# Minibinder substitutions at a dirigent protein interface

The target is a dirigent protein from Actinomycetes.

Target sequence: MTGLTTSTMVILEGGPRDLPKRVVPGPILDGRLKIQFRGGYEHFEATDHRRETPFGVLTVYEWTLRTEMAE

Starting minibinder: SKKMEKEVSAMLAVLEKRWDTGNFNPALALEKEFKGKDVTAYAWLERKKDGIYLNFAILYPDGTLNLKHVRVTKGEMEKEVREFIEFLNQ

Predicted complex (target, then binder):
Amino acid sequence: MTGLTTSTMVILEGGPRDLPKRVVPGPILDGRLKIQFRGGYEHFEATDHRRETPFGVLTVYEWTLRTEMAE
Amino acid sequence: SKKMEKEVSAMLAVLEKRWDTGNFNPALALEKEFKGKDVTAYAWLERKKDGIYLNFAILYPDGTLNLKHVRVTKGEMEKEVREFIEFLNQ
Repeated sequence: MTGLTTSTMVILEGGPRDLPKRVVPGPILDGRLKIQFRGGYEHFEATDHRRETPFGVLTVYEWTLRTEMAE
Repeated sequence: SKKMEKEVSAMLAVLEKRWDTGNFNPALALEKEFKGKDVTAYAWLERKKDGIYLNFAILYPDGTLNLKHVRVTKGEMEKEVREFIEFLNQ
């Protein structure tokens, strides 16, 4: 178990307009995220684009697709 | 356990320092690896119009990011951090 470090966030673009959080922690290595939303998963992939924000320069993750949860 | 108490204390100390200094930068998260479960945990504070929120996230190996946020006072942070760390150690 390693000690605490400080991580930076990523910014999510695209997908549902009502996604509640767009600035989230993200992996640096794999470049893929999925977030459970409304009974399914919204998928995002890292880009080589960055966006300046008041809190720093954040890597952009773009929405790619939604998958549904099986019943 | 002594290990779990150290984990709680370490995370709580940083969050309390951020609280006391007014450092509510949502773009910076605390990060901790839980190698036995192959997950990475995150915690950060965020000021919103209705109060201060403690945010947690867990990143799983398949790329799933689970998020939780809860409005807290400074005194309530210990309970929330403890519950989060206990979950991660199960």

All structures and changes in binding described here are computed, not measured.

## 1. P26T

P26T is predicted to bind more tightly than the starting design and becomes the baseline. In the binder's loop, Pro26 rests on target Phe55, whereas Thr26 lies against target Thr6. The pose shifts and the first strand changes its backbone pairing: binder Ala27 replaces Ala29 opposite target Ser7, and binder Ala29 replaces Glu31 opposite target Thr5. Removing the rigid proline may allow this new register.

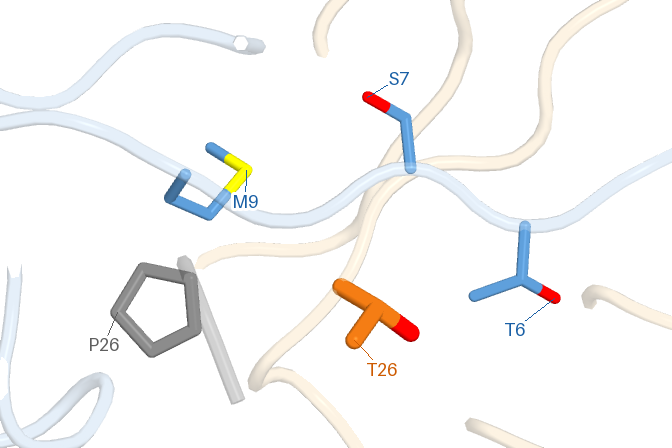
P26T near target Thr6, Ser7 and Met9, with the old binder laid onto the new pose (old side chain gray, new one orange, target residues blue). Dashes in these pictures mark polar contacts in a single prediction; the text goes by what most predictions agree on, which may be fewer bonds.

## 2. K6T and W44Y

Together, K6T and W44Y weaken predicted binding. In the binder's helix, Thr6 meets target Thr2, which Lys6 only grazes. On the second strand, Tyr44 keeps tryptophan's contacts with target Met9 and Pro25, while binder Asn25 leaves target Phe55. The smaller ring may cover this nonpolar patch less well, but neither substitution is tested alone.

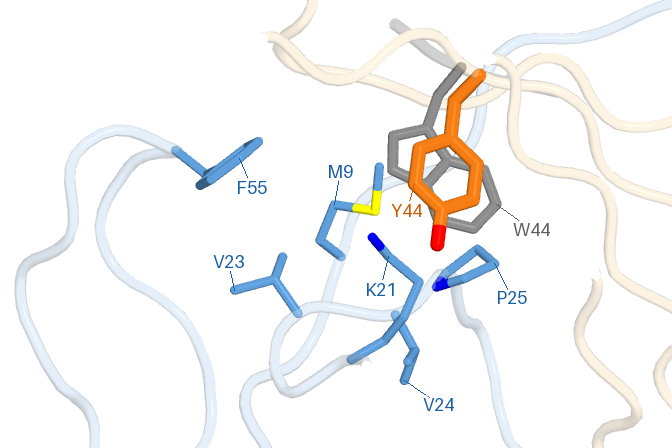
W44Y among target residues including Met9, Pro25 and Phe55.

## 3. D62E

Predicted binding is about the same with D62E, so the baseline stays. The binder's loop residue Asp62 forms a salt bridge with target Lys34, which the longer Glu62 scarcely contacts. The bridge may contribute little, or a new contact between binder Asn55 and target Lys21 may compensate.

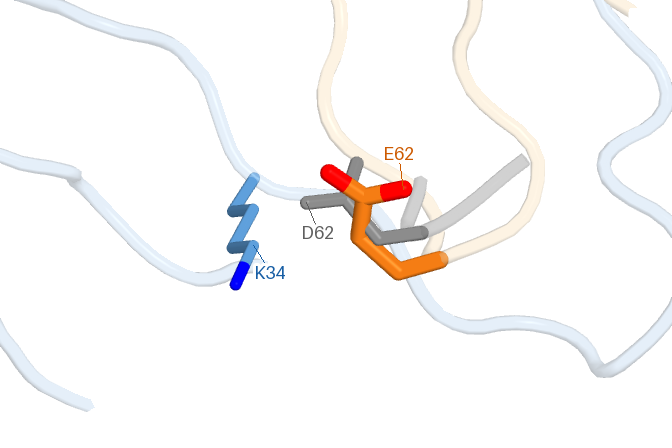
D62E beside target Lys34.

## 4. A29L

The A29L mutant is predicted to bind far more weakly. Binder Ala29 pairs through its backbone with target Thr5, and the mutant cannot be placed reliably on the target. A bulky side chain may crowd the paired strands, though there are no dependable new contacts to confirm this.

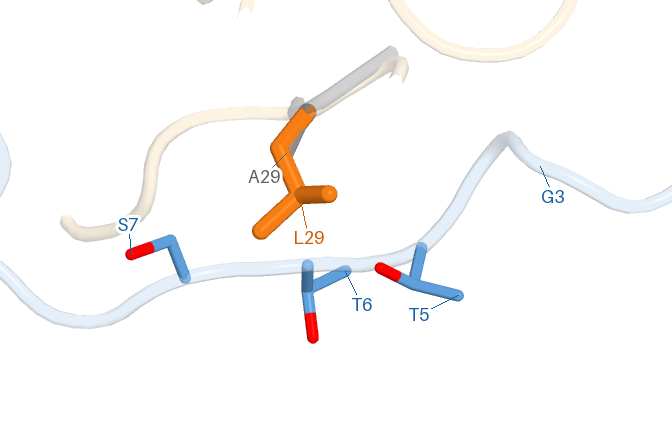
A29L with target Gly3, Thr5, Thr6 and Ser7.

## 5. F24E and A27T

With F24E and A27T, the design is expected to bind more weakly. Binder loop position 24 hardly reaches target Phe55 with either residue. Binder Thr27 keeps the backbone bond to target Ser7 but trades packing on Pro25 for Ser7 and Met9. Nearby, binder Asn25 and Thr26 lose their contacts, so the branched threonine may unsettle the loop, although F24E could also contribute.

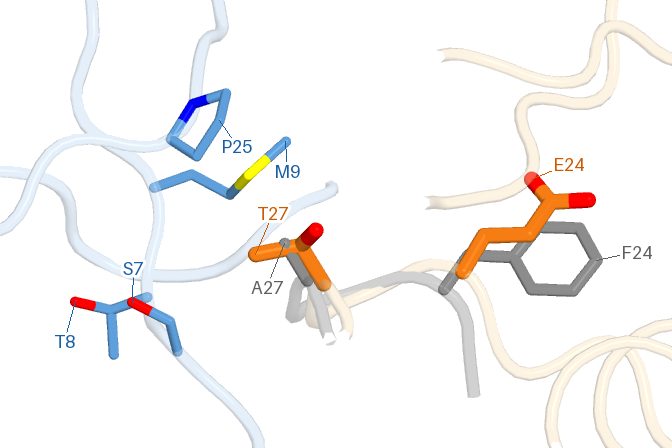
A27T and F24E with target Ser7, Thr8, Met9 and Pro25.

## 6. K17E, A29S and L65I

Much weaker binding is predicted for K17E, A29S and L65I together, and no trustworthy pose emerges. In the baseline, the helix residue Lys17 has no steady target contact, Ala29 pairs with target Thr5, and Leu65 on the fourth strand sits against target Val24 and Leu33. Isoleucine branches closer to the backbone and may fit there poorly, but this mutant cannot separate the three effects.

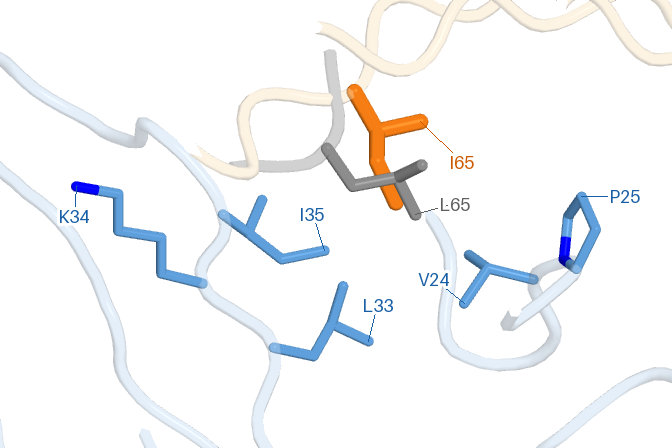
L65I with target Val24, Pro25, Leu33, Lys34 and Ile35.

## 7. L65H

L65H is predicted to bind more weakly. Binder residue 65 gives up target Val24, Leu33 and its backbone bond to Lys34, instead touching Gln36 and hydrogen bonding to Tyr41. Binder Thr64 takes over the pairing with target Lys34. This slippage suggests that leucine anchors the fourth strand in a nonpolar patch that suits histidine poorly.

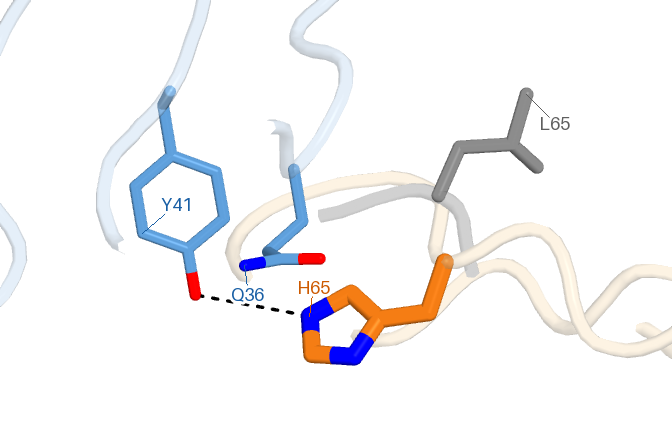
L65H near target Gln36 and Tyr41, with the old binder laid onto the new pose.

## 8. N25T and G63H

The mutant carrying N25T and G63H is predicted to bind more tightly, and both substitutions enter the baseline. Binder residue 25 touches target Phe55 before and after. On the fourth strand, His63 keeps glycine's backbone bond to target Lys34 while adding a hydrogen bond to Asp30 and packing against Asp30 and Arg32. These additions are a plausible source of the gain, though N25T may share in it.

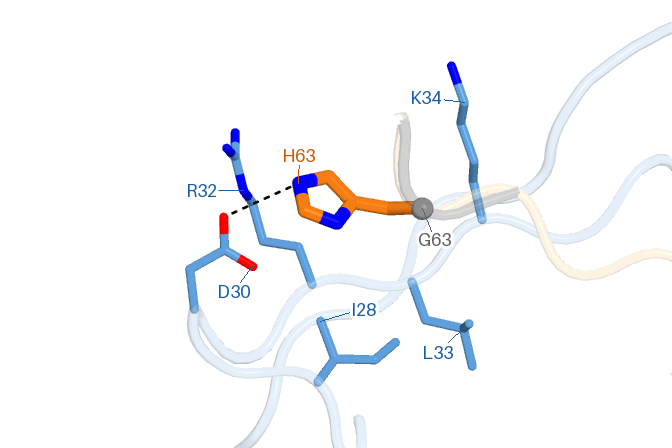
G63H with target Ile28, Asp30, Arg32, Leu33 and Lys34.

## 9. E46F, N55Q and L65Y

Combining E46F, N55Q and L65Y makes predicted binding far weaker. Target Lys21 loses a salt bridge from binder Glu46 and a hydrogen bond from binder Asn55, and their replacements merely lie against it. Binder Tyr65 hydrogen bonds to the backbone of target Pro25, but both it and binder Leu67 come away from target Val24. Lost polar partners and an oversized anchor could each be costly.

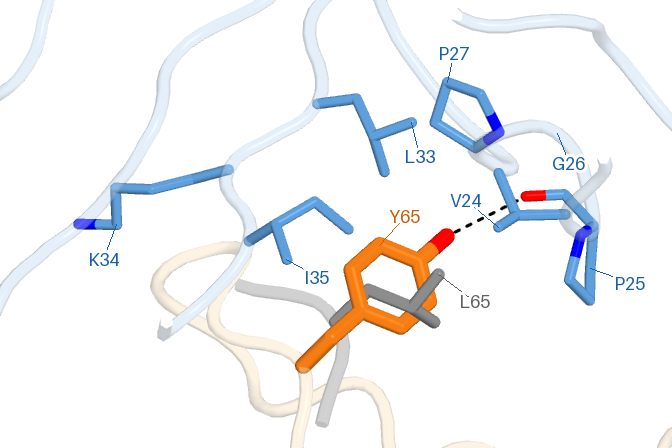
L65Y among target residues including Val24, Pro25, Leu33 and Ile35.

## 10. Y42V, L59M and D62L

With Y42V, L59M and D62L, the design is predicted to bind far more weakly, and its placement is uncertain. The substitutions remove the binder's Tyr42 ring from target Ser7 and Pro25, alter a marginal contact with target Leu33, and eliminate the charge facing target Lys34. Since D62E tolerates losing that salt bridge, the missing ring is a reasonable but unproven suspect.

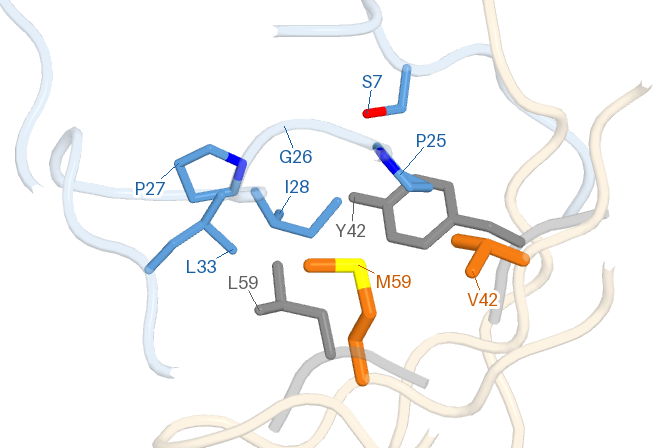
L59M and Y42V near target Ser7, Pro25, Ile28 and Leu33.

## 11. A29S

Alone, A29S leaves predicted binding essentially unchanged and is not kept. Binder Ser29 retains the backbone pairing and adds hydrogen bonds to target Thr5 and Ser7, which may only repay the cost of displacing water. A small residue evidently fits, pointing toward L65I or K17E in mutant 6, although the baseline has since changed.

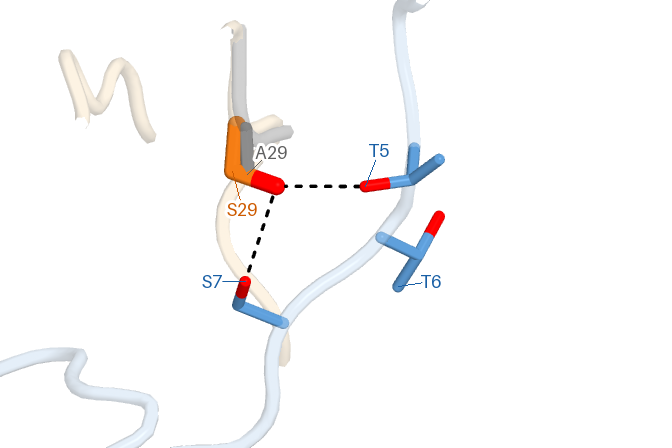
A29S beside target Thr5, Thr6 and Ser7.

## 12. H63E and T64W

H63E with T64W is expected to bind much more weakly. The fourth strand slips: binder Trp64 occupies target Pro25, Leu33 and Ile35, while binder Leu65 loses target Val24 and Leu33. Binder residue 63 moves from target Asp30 and Arg32 to Lys34 and Tyr41. Tryptophan may compete for leucine's site, and glutamate may be repelled by target Asp30.

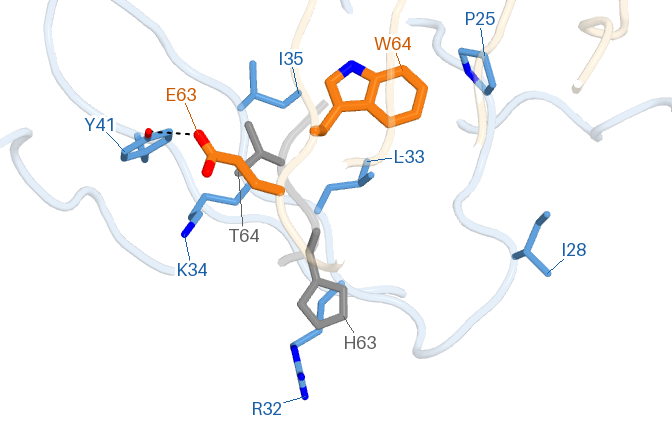
H63E and T64W near target Pro25, Leu33, Lys34, Ile35 and Tyr41.

## 13. A10L and A27Q

A large loss of binding is predicted for A10L with A27Q. In the helix, Leu10 lacks alanine's contact with target Thr2. Binder Gln27 still hydrogen bonds to target Ser7 but no longer pairs backbone to backbone, and it leaves target Pro25 for Met9. The neighbouring loop detaches, as in mutant 5, suggesting limited room at position 27, though neither mutant isolates it.

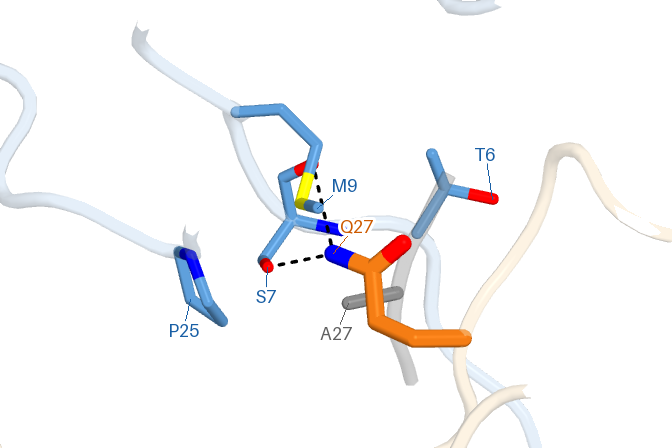
A27Q with target Thr6, Ser7, Met9 and Pro25.

## 14. E7T, T26S and T64Y

The E7T, T26S and T64Y mutant is predicted to bind more weakly. Binder position 7 is peripheral either way, and Ser26 only brushes target Thr6. Binder Tyr64 moves onto target Pro25, Leu33 and Ile35, while binder His63 gains contacts with target Gln36 and Tyr41. As in mutant 12, an aromatic residue at 64 may pull the strand out of register.

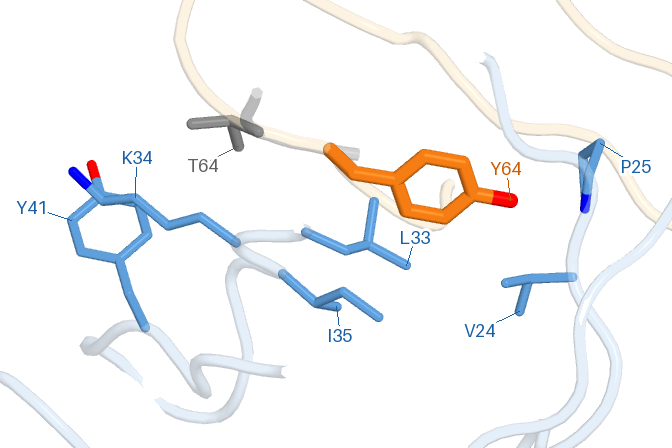
T64Y near target Pro25, Leu33, Lys34 and Ile35.

## 15. K6E, H63N and H69S

Tighter binding is predicted for K6E, H63N and H69S, and all three are carried forward. Binder Asn63 preserves histidine's hydrogen bonds to target Asp30 and Lys34, adds one to the backbone of Arg32, and touches Ile28. Binder positions 6 and 69 remain at the fringe, near target Thr2 and Lys21 respectively. The compact amide may fit better, although the other substitutions could help, for example through charge.

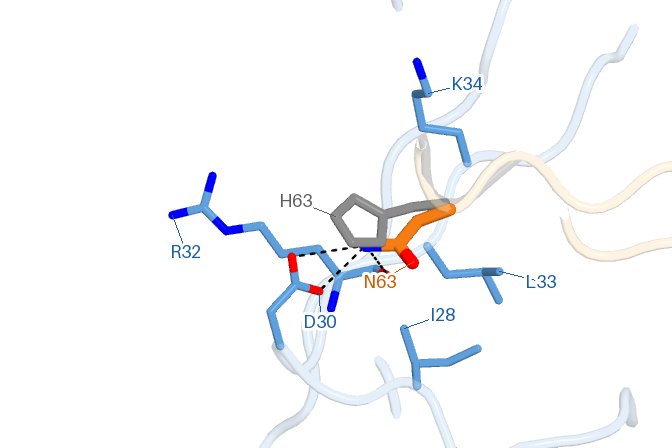
H63N with target Ile28, Asp30, Arg32, Leu33 and Lys34.

## 16. M11L, T64V and L65V

M11L, T64V and L65V give a mutant predicted to bind far more weakly. Although Leu11 in the helix gains contact with target Leu4, the fourth strand slips again. Binder Val64 takes target Leu33 and Ile35, binder Val65 is left grazing Gln36, and binder Asn63 loses its bonds to target Asp30 and Arg32. A nonpolar residue at 64 beside a shortened anchor may favor this displaced arrangement.

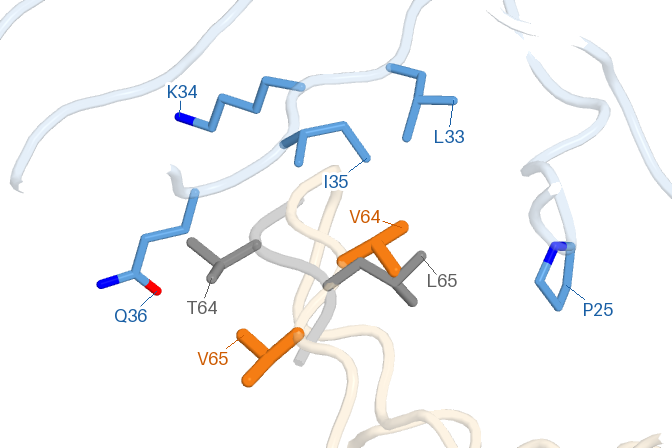
L65V and T64V near target Leu33, Ile35 and Gln36, with the old binder laid onto the new pose.

## 17. Y42E

Y42E weakens predicted binding. On the binder's second strand, Glu42 still touches target Pro25 and replaces packing against Ser7 with a hydrogen bond. That bond probably cannot make up for exchanging a broad ring for a charge on an uncharged surface.

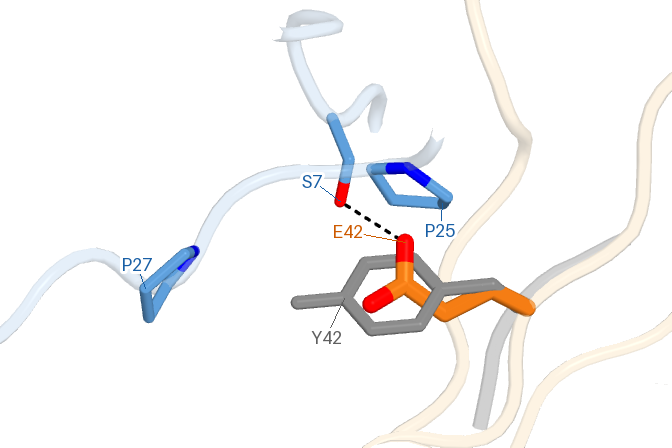
Y42E beside target Ser7, Pro25 and Pro27.

## 18. R18M, N55T and N63S

With R18M, N55T and N63S, the design is expected to bind more weakly. Binder Ser63 keeps the bonds to the target backbone but loses Asp30 and the packing on Ile28 and Arg32, presumably because it is too short. Binder Thr55 also draws back from target Lys21, and Met18 in the helix has no steady contact, so the cost may be shared.

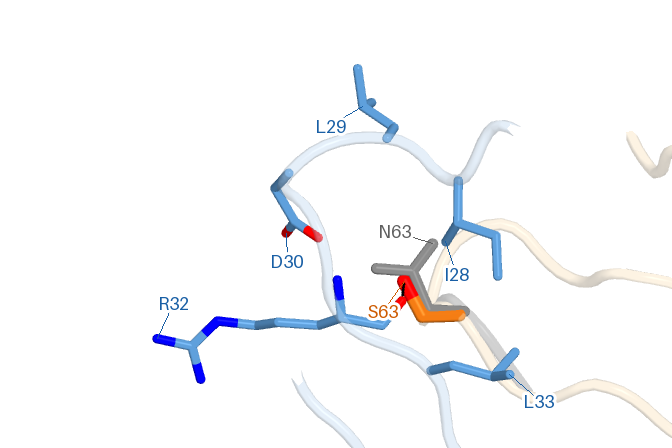
N63S near target Ile28, Asp30 and Arg32.

## 19. L30F, L45K and D62N

Weaker binding is predicted for L30F, L45K and D62N. Binder Phe30 keeps target Leu4 and also reaches Met1, while binder Lys45 only skims target Phe55. The neutral Asn62 gives up the salt bridge to target Lys34, and binder Ala10, Thr26 and Asn63 each lose packing. The contacts do not single out a cause.

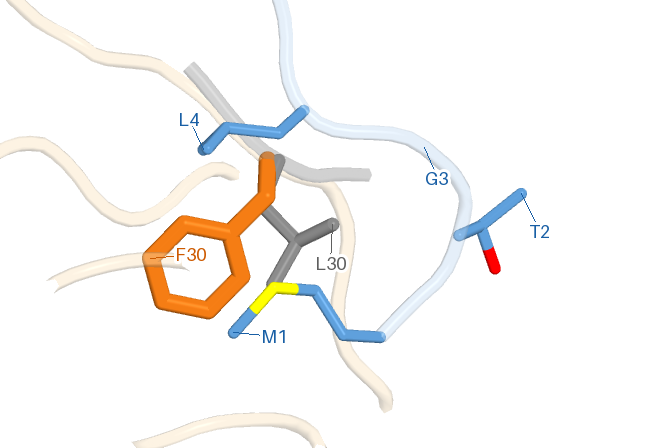
L30F with target Met1, Thr2, Gly3 and Leu4.

## What this target wants from a binder

The best design is mutant 15, which differs from the start by K6E, N25T, P26T, G63N and H69S and is predicted to bind far more tightly, with a confidently modelled interface.

Final sequence: SKKMEEEVSAMLAVLEKRWDTGNFTTALALEKEFKGKDVTAYAWLERKKDGIYLNFAILYPDNTLNLKSVRVTKGEMEKEVREFIEFLNQ

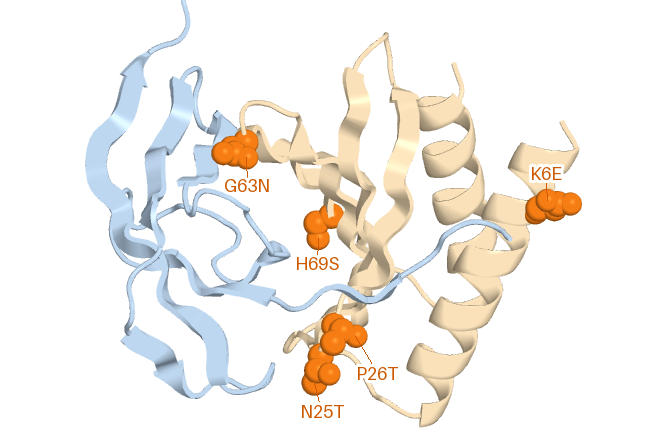
The final complex, with the target pale blue, the binder pale orange and side chains that differ from the start as orange spheres.

The predictions favor backbone pairing along two binder strands. On the first, Ala27 and Ala29 pair with target Ser7 and Thr5. Small side chains suit both positions, with serine tolerated at 29, and threonine is preferred to proline at 26. On the fourth strand, Asn63 and Leu65 pair with target Lys34. The amide at 63 also engages target Asp30 and Arg32, while the leucine fills the patch formed by target Val24, Leu33 and Ile35.

Between these strands, the favored designs keep aromatic Tyr42 and Trp44 over target Ser7, Met9 and Pro25, and acidic Glu46 beside target Lys21. The salt bridge from binder Asp62 appears less important.

The predictions argue against bulk at binder position 29, an acid at 42 and replacing Leu65. On the evidence of combined substitutions, they also disfavor larger residues at 27 and aromatic or nonpolar residues at 64. Extra contacts seem to help little when they come at the expense of the favored strand register.